Nanobody design against Stage 0 sporulation protein A homolog

The nanobody covers a surface of the bacterial Stage 0 sporulation protein A homolog where a hydrophobic strand lies between helices and loops rich in charged residues. All contacts come from modeled complexes of the two proteins, and every binding outcome is a prediction, not a measurement.

Target: MPKKKIMVIDDNKEFLEELQEMLNLTGYDTVVFSDGTSALKMVSKIKPDVILLDLKLGKKSGFHVASELKRFRKTANIPIIGMTGFYVEKEHAKRMNTVGVKTFLIKPFDSSEAIAKIKAVLKKKK

Starting nanobody: EVQLVESGGGVVQPGGSLRLSCVASRIDVSDNVMAWYRQTPGNQRDWLATIDFRDETIYADSVKGRFTVSRDNAKNTVYLQMNSLRPEDTALYYCRDKSGNYWGQGTLVTVSS

Here is the predicted structure of the unmutated complex.
Amino acid sequence: MPKKKIMVIDDNKEFLEELQEMLNLTGYDTVVFSDGTSALKMVSKIKPDVILLDLKLGKKSGFHVASELKRFRKTANIPIIGMTGFYVEKEHAKRMNTVGVKTFLIKPFDSSEAIAKIKAVLKKKK
Amino acid sequence: EVQLVESGGGVVQPGGSLRLSCVASRIDVSDNVMAWYRQTPGNQRDWLATIDFRDETIYADSVKGRFTVSRDNAKNTVYLQMNSLRPEDTALYYCRDKSGNYWGQGTLVTVSS
């Protein structure tokens, strides 16, 4: 079967490199973006099976990126896993639901936890 | 300061069951993301299970189907129900508040014949 494609959007380049390496070693095809604008331009070409989205993307909110993804028919059904810091709790969960981000990982997260979340999201997609 | 106190560890035969408890103070388990980890000698702590404030759960492959995480908000307690225990489940088990990055002291589980 073709590898599942993961798109990761996070403005921390070191984190992106570490996460990409881990996910690739796990058997995924991982594409990373350090900003939401570049990711939004490329998402329809890349056609990822799941997007891991940092909710704090430098000056632009990751919630805005999620909202844009949900506006377009070609990208609206791509499941989004939010990535958030541990200082962000119920308030962000409400905002995540508003833009269609139903699940999340709290940074720092273990690689096995990220893999388990990705598997769960991909299973529900069918 | 936040305190997490694990209990319920002990010695059990393979195939047996145990329920671990994690009683929290100065945080509400209902408002936080809580997780269980375990550690064997000479190794790093391994993530086992997470329960978020919506009661959504997720498990590591090594324990999925055998372990269940839950919580009782009235007792401010998180549980780990461990069934079909194996010798490789022998470890020190930790409760963690991932939202605030707090750890308990651990409770020892020994699975041996």

Numbering runs sequentially along each chain and follows no antibody scheme. At the start, binder Val33, Asp52 and Phe53 rest on the target's strand around Phe104 and Ile106, while framework Trp47 lies against target Asp110 and the helix that follows. Binder Asp31, Asp61 and Lys98 form salt bridges with target Lys90, Lys119 and Glu113, respectively. Each variant is made from and compared with the baseline, the best design so far, which is initially this one.

1. N32D with S99D makes predicted binding much weaker. In the baseline, binder Asn32 in CDR1 has no steady contact, and Ser99 in CDR3 only grazes target Phe86, Tyr87 and Ile106. The variant cannot be placed reliably on the target. New carboxylates near hydrophobic residues and target Glu89 may be unfavorable, though either substitution could be responsible.

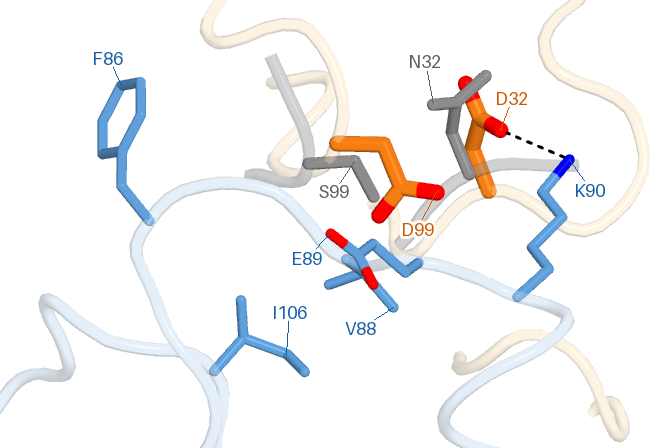
S99D and N32D near target Phe86, Val88, Glu89, Lys90 and Ile106, with old side chains in gray, new ones in orange and target residues in blue. In every panel, a dashed line is a polar contact in that particular model; some don't hold up in repeat predictions, and the text doesn't count them.

2. With F53P in CDR2, predicted affinity decreases sharply. Binder Phe53 packs against target Ala93 and Phe104, and with proline there the model finds no dependable binding position. Proline removes the aromatic ring and constrains the backbone, so lost packing and a distorted loop are both plausible causes.

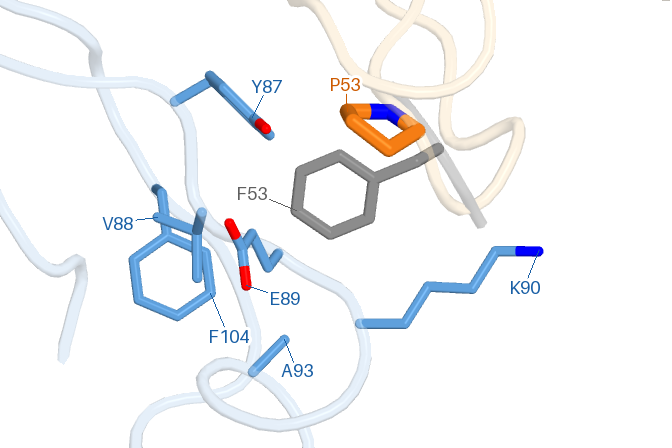
F53P beside target Tyr87, Val88, Glu89, Lys90, Ala93 and Phe104.

3. S30Q and D31Y in CDR1 are predicted to be very harmful together. Binder Ser30 has no lasting contact, whereas Asp31 lies against target Lys90 and pairs with its charge. Tyrosine cannot keep that salt bridge, but the variant's placement is too uncertain to show whether this is the cause.

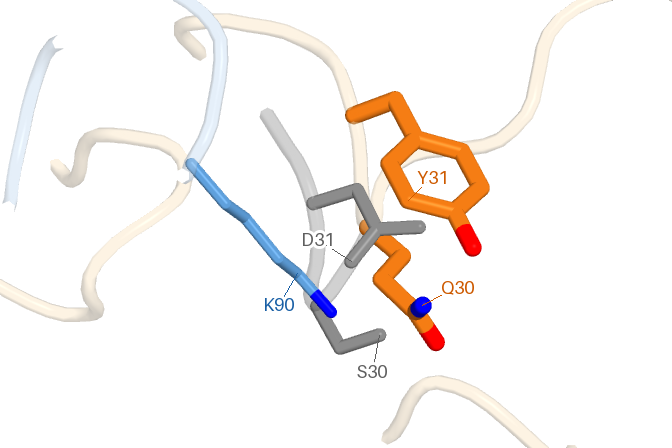
D31Y and S30Q next to target Lys90.

4. N32F alone gives a far lower predicted affinity. Binder Asn32 has no steady contact to lose, yet the modeled complex becomes unreliable. The contacts do not explain this, though a rigid hydrophobic ring may fit poorly near target Glu89 or alter the shape of CDR1.

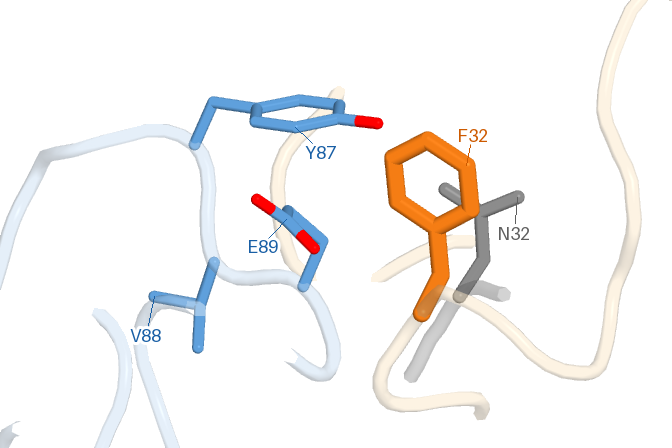
N32F near target Tyr87, Val88 and Glu89.

5. The variant carrying S30D and T50D is far inferior by the score. Binder Ser30 makes no steady contact, while Thr50 in CDR2 hydrogen-bonds to target Glu113. No clear binding arrangement emerges after the change. Aspartate at 50 would replace a hydrogen-bond donor with a like charge facing the glutamate, the likelier cause, although it is not tested alone.

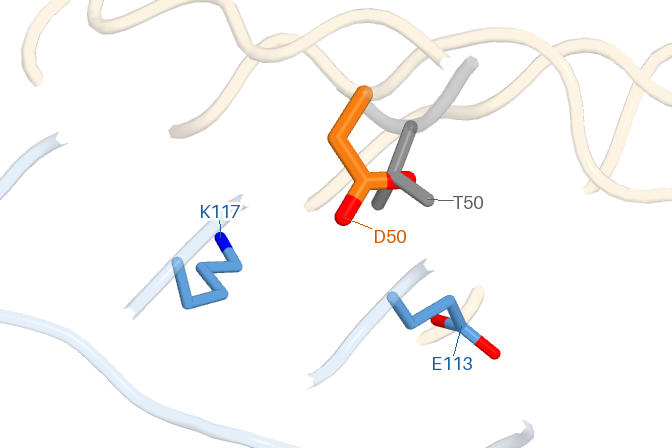
T50D beside target Glu113 and Lys117.

6. S30N with I58P leaves predicted binding much weaker. Binder Ile58 in CDR2 sits against target Ala116 and Lys117 on the helix, while Ser30 has no regular partner. The variant has no trustworthy placement. Proline may shorten the hydrophobic contact and disturb the binder's backbone, but its effect cannot be separated from that of Asn30.

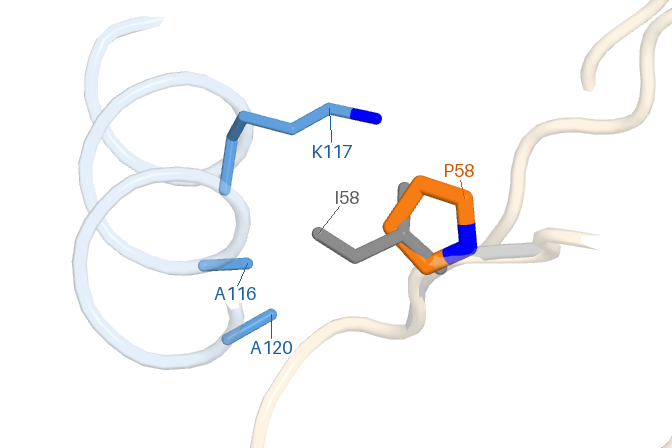
I58P, with the variant overlaid on the earlier design's pose, near target Ala116, Lys117 and Ala120.

7. Predicted affinity decreases greatly with K98H and G100D, both in CDR3. Binder Lys98 forms a salt bridge with target Glu113, and Gly100 just brushes target Phe86. The model cannot settle on a complex for the variant. Histidine is shorter than lysine and mostly neutral, so it probably loses the ion pair, and Asp100 adds a charge near an aromatic ring.

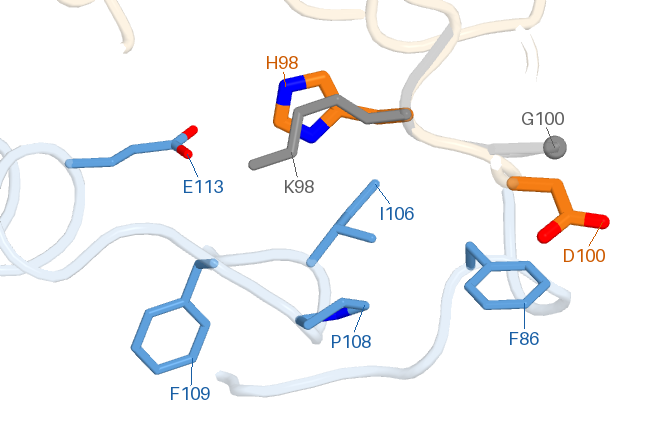
K98H and G100D, overlaid on the earlier design's pose, with target Phe86, Ile106, Pro108, Phe109 and Glu113.

8. N32R with I58L makes predicted binding stronger. Binder Arg32 forms a salt bridge with target Glu89, where asparagine had no steady partner, and Leu58 keeps the packing on target Ala116 and Lys117. Target Asp110 loses its hydrogen bond to binder Tyr37 and gains one to the backbone of Trp47. A long cationic side chain plausibly suits position 32 better than the aspartate or phenylalanine tried earlier, though the gain belongs to the pair. Both substitutions enter the baseline.

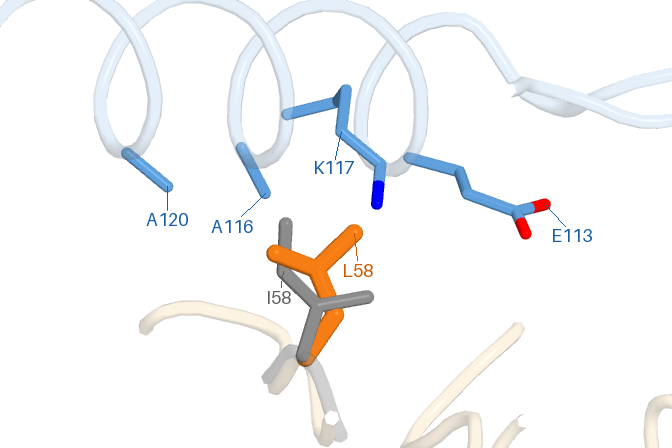
I58L against target Glu113, Ala116, Lys117 and Ala120.

9. S30T with D31Y is predicted to be harmless, scoring about level with the baseline. Binder Thr30 loses serine's faint contact with target Lys90, and Tyr31 packs against that lysine in place of the salt bridge. The ion pair therefore seems dispensable here. The different result for D31Y in variant 3 could reflect its partner substitution or the earlier baseline. Neither change is kept.

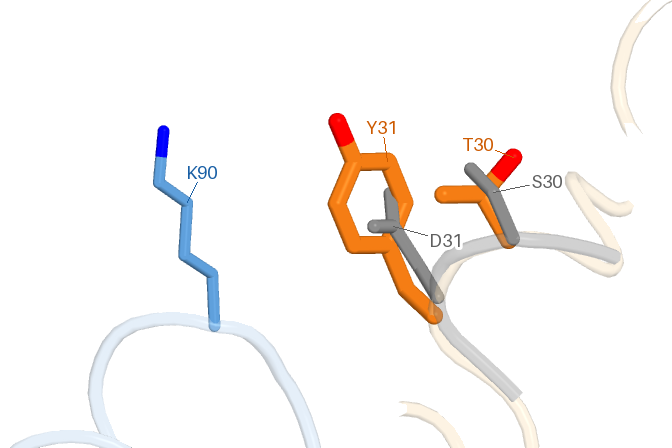
D31Y and S30T beside target Lys90.

10. For N101W in CDR3, predicted affinity is lower. Binder Asn101 rests on target Phe86, whereas tryptophan contacts target Pro108 instead. The larger ring may not fit the space beside Phe86, and its new contact apparently does not compensate.

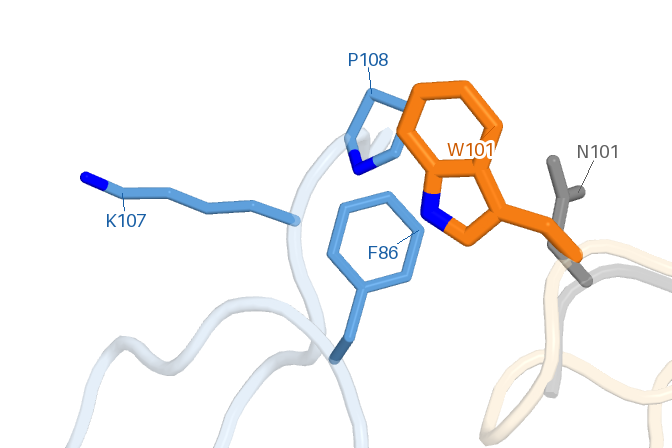
N101W near target Phe86, Lys107 and Pro108.

11. Combining V33M and T50K is predicted to be severely harmful. Binder Val33 in CDR1 packs on target Phe104 and Ile106, and Thr50 hydrogen-bonds to target Glu113. The variant's position on the target is unresolved. Lysine could in principle pair with the glutamate, but both new side chains are longer and may crowd the interface. With variant 5, this hints that neither charge suits position 50, though both tests include another substitution.

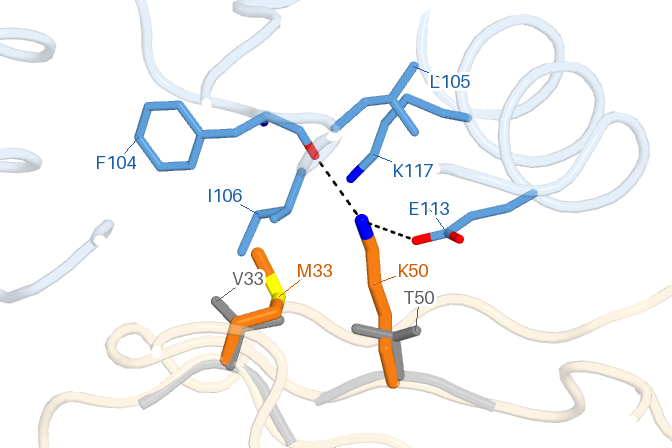
T50K and V33M with target Phe104, Leu105, Ile106, Glu113 and Lys117.

12. With G100Y, predicted affinity increases. Binder Gly100 has no steady contact in this baseline, whereas tyrosine packs against target Tyr87 and Glu89 and hydrogen-bonds to Glu89. Its ring and hydroxyl appear to suit a loop that is both aromatic and acidic, as the aspartate of variant 7 would not. This substitution acts alone and joins the baseline.

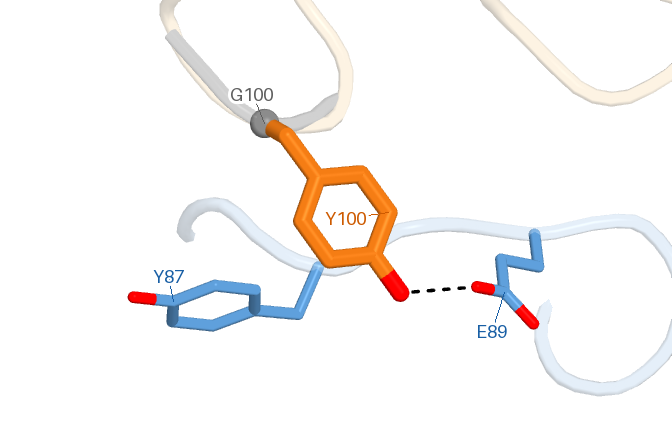
G100Y beside target Tyr87 and Glu89.

13. F53Y with S99A is far inferior by the score. Binder Phe53 now touches target Val88, Glu89, Lys90, Ala93 and Phe104, and tyrosine loses Val88 and Glu89. Binder Ser99 makes a backbone-to-backbone hydrogen bond with target Tyr87 and also bonds to the backbone of Val88, whereas alanine only packs on Tyr87. Binder Tyr100 loses its hold on Glu89 as well. The fit along this target loop seems to loosen, and either substitution could be the trigger.

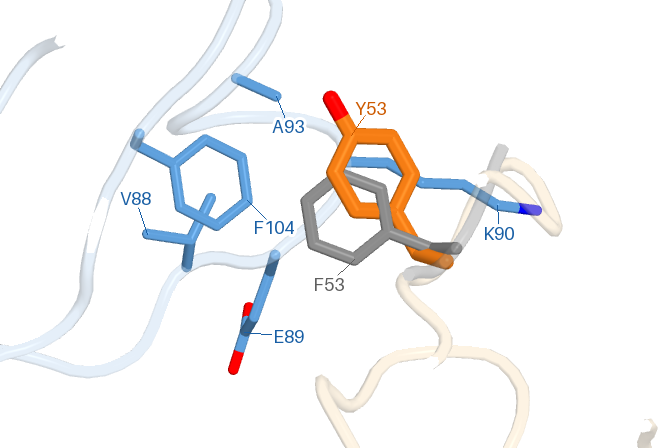
F53Y among target Val88, Glu89, Lys90, Ala93 and Phe104.

14. After L58M and S99G, predicted binding is much weaker. The baseline has binder Leu58 on target Ala116 and Lys117, and Ser99 bonded to the backbone of target Tyr87 and Val88. The variant yields no reliable complex. Methionine remains hydrophobic, while glycine removes a hydroxyl and adds flexibility, making S99G the more likely, but unproven, cause.

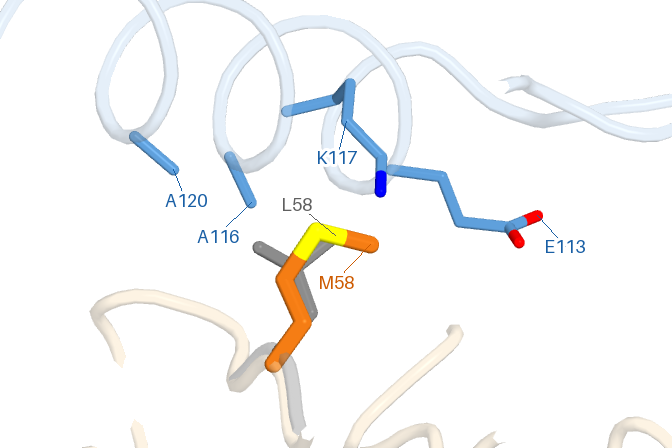
L58M near target Glu113, Ala116, Lys117 and Ala120.

15. S99T by itself gives a much lower predicted affinity. Binder Thr99 packs against target Tyr87 and Val88 but loses serine's hydrogen bonds to their backbone, and binder Asn101 comes away from target Phe86. Threonine keeps the hydroxyl, so its extra methyl group probably prevents the close approach. Together with the aspartate, alanine and glycine variants, this suggests that the site needs both small size and a hydroxyl.

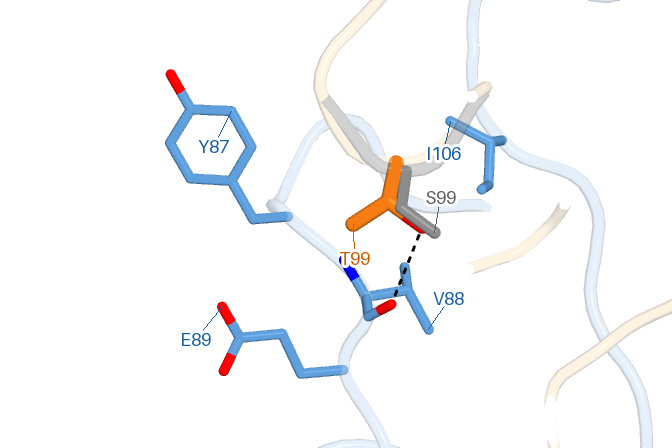
S99T beside target Tyr87, Val88, Glu89 and Ile106.

16. D31N with R54Y is predicted to be helpful. Binder Asn31 gives up the salt bridge with target Lys90, hydrogen-bonds to that residue's backbone, and both packs against and hydrogen-bonds to target Glu89. In CDR2, Tyr54 loses arginine's bond to the backbone of target Lys102 and only skims Lys90, Ala93 and Lys94. A neutral amide may suit Glu89 better than a carboxylate does, and removing arginine may ease repulsion from the lysines, but the contributions are not separated. Both are carried forward.

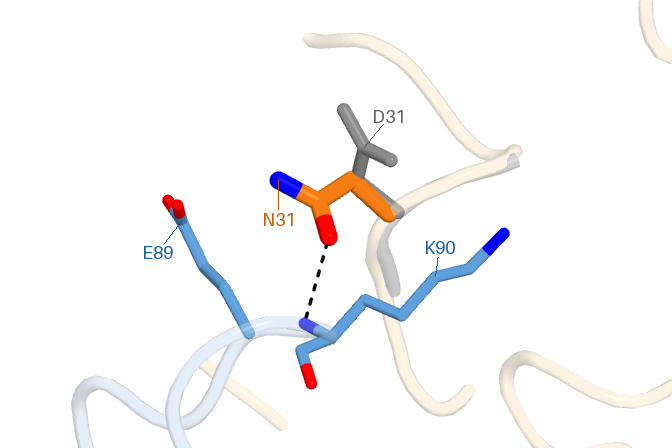
D31N next to target Glu89 and Lys90.

Variant 16 is the best design overall. It carries D31N, N32R, I58L, R54Y and G100Y, its modeled interface is confident, and its predicted binding is far stronger than that of the starting nanobody.

Final nanobody: EVQLVESGGGVVQPGGSLRLSCVASRIDVSNRVMAWYRQTPGNQRDWLATIDFYDETLYADSVKGRFTVSRDNAKNTVYLQMNSLRPEDTALYYCRDKSYNYWGQGTLVTVSS

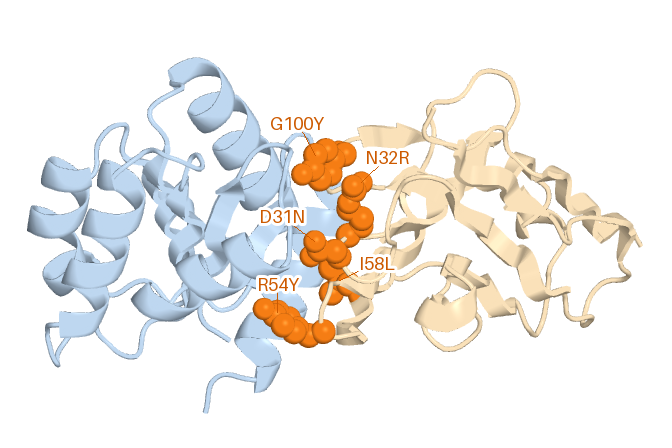
The whole final complex, with the target in pale blue, the binder in pale orange and the side chains that differ from the start as orange spheres.

The predictions favor a binder that closely follows the target loop from Phe86 to Glu89. That means serine at binder position 99 to meet the backbone, tyrosine at 100 for Tyr87 and Glu89, a modest side chain such as asparagine at 101, and a neutral hydrogen-bonding residue at 31. Arg32 arrives in a favorable pair, although its salt bridge is not among the final contacts.

Elsewhere, the favored design keeps hydrophobic binder residues Val33 and Phe53 on the target's Phe104 patch, with Trp47 and Leu58 on the helix around Ala116. Binder Thr50 and Lys98 satisfy target Glu113, while binder Glu56 and Asp61 pair with target Lys124 and Lys119.

The clearest things to avoid are phenylalanine at binder position 32, proline at 53, threonine at 99 and tryptophan at 101, each predicted to be harmful alone. Paired substitutions argue less firmly against other replacements of Ser99, charges at 50, proline at 58, loss of Lys98, and new acidic residues facing the target's Phe86 to Glu89 loop.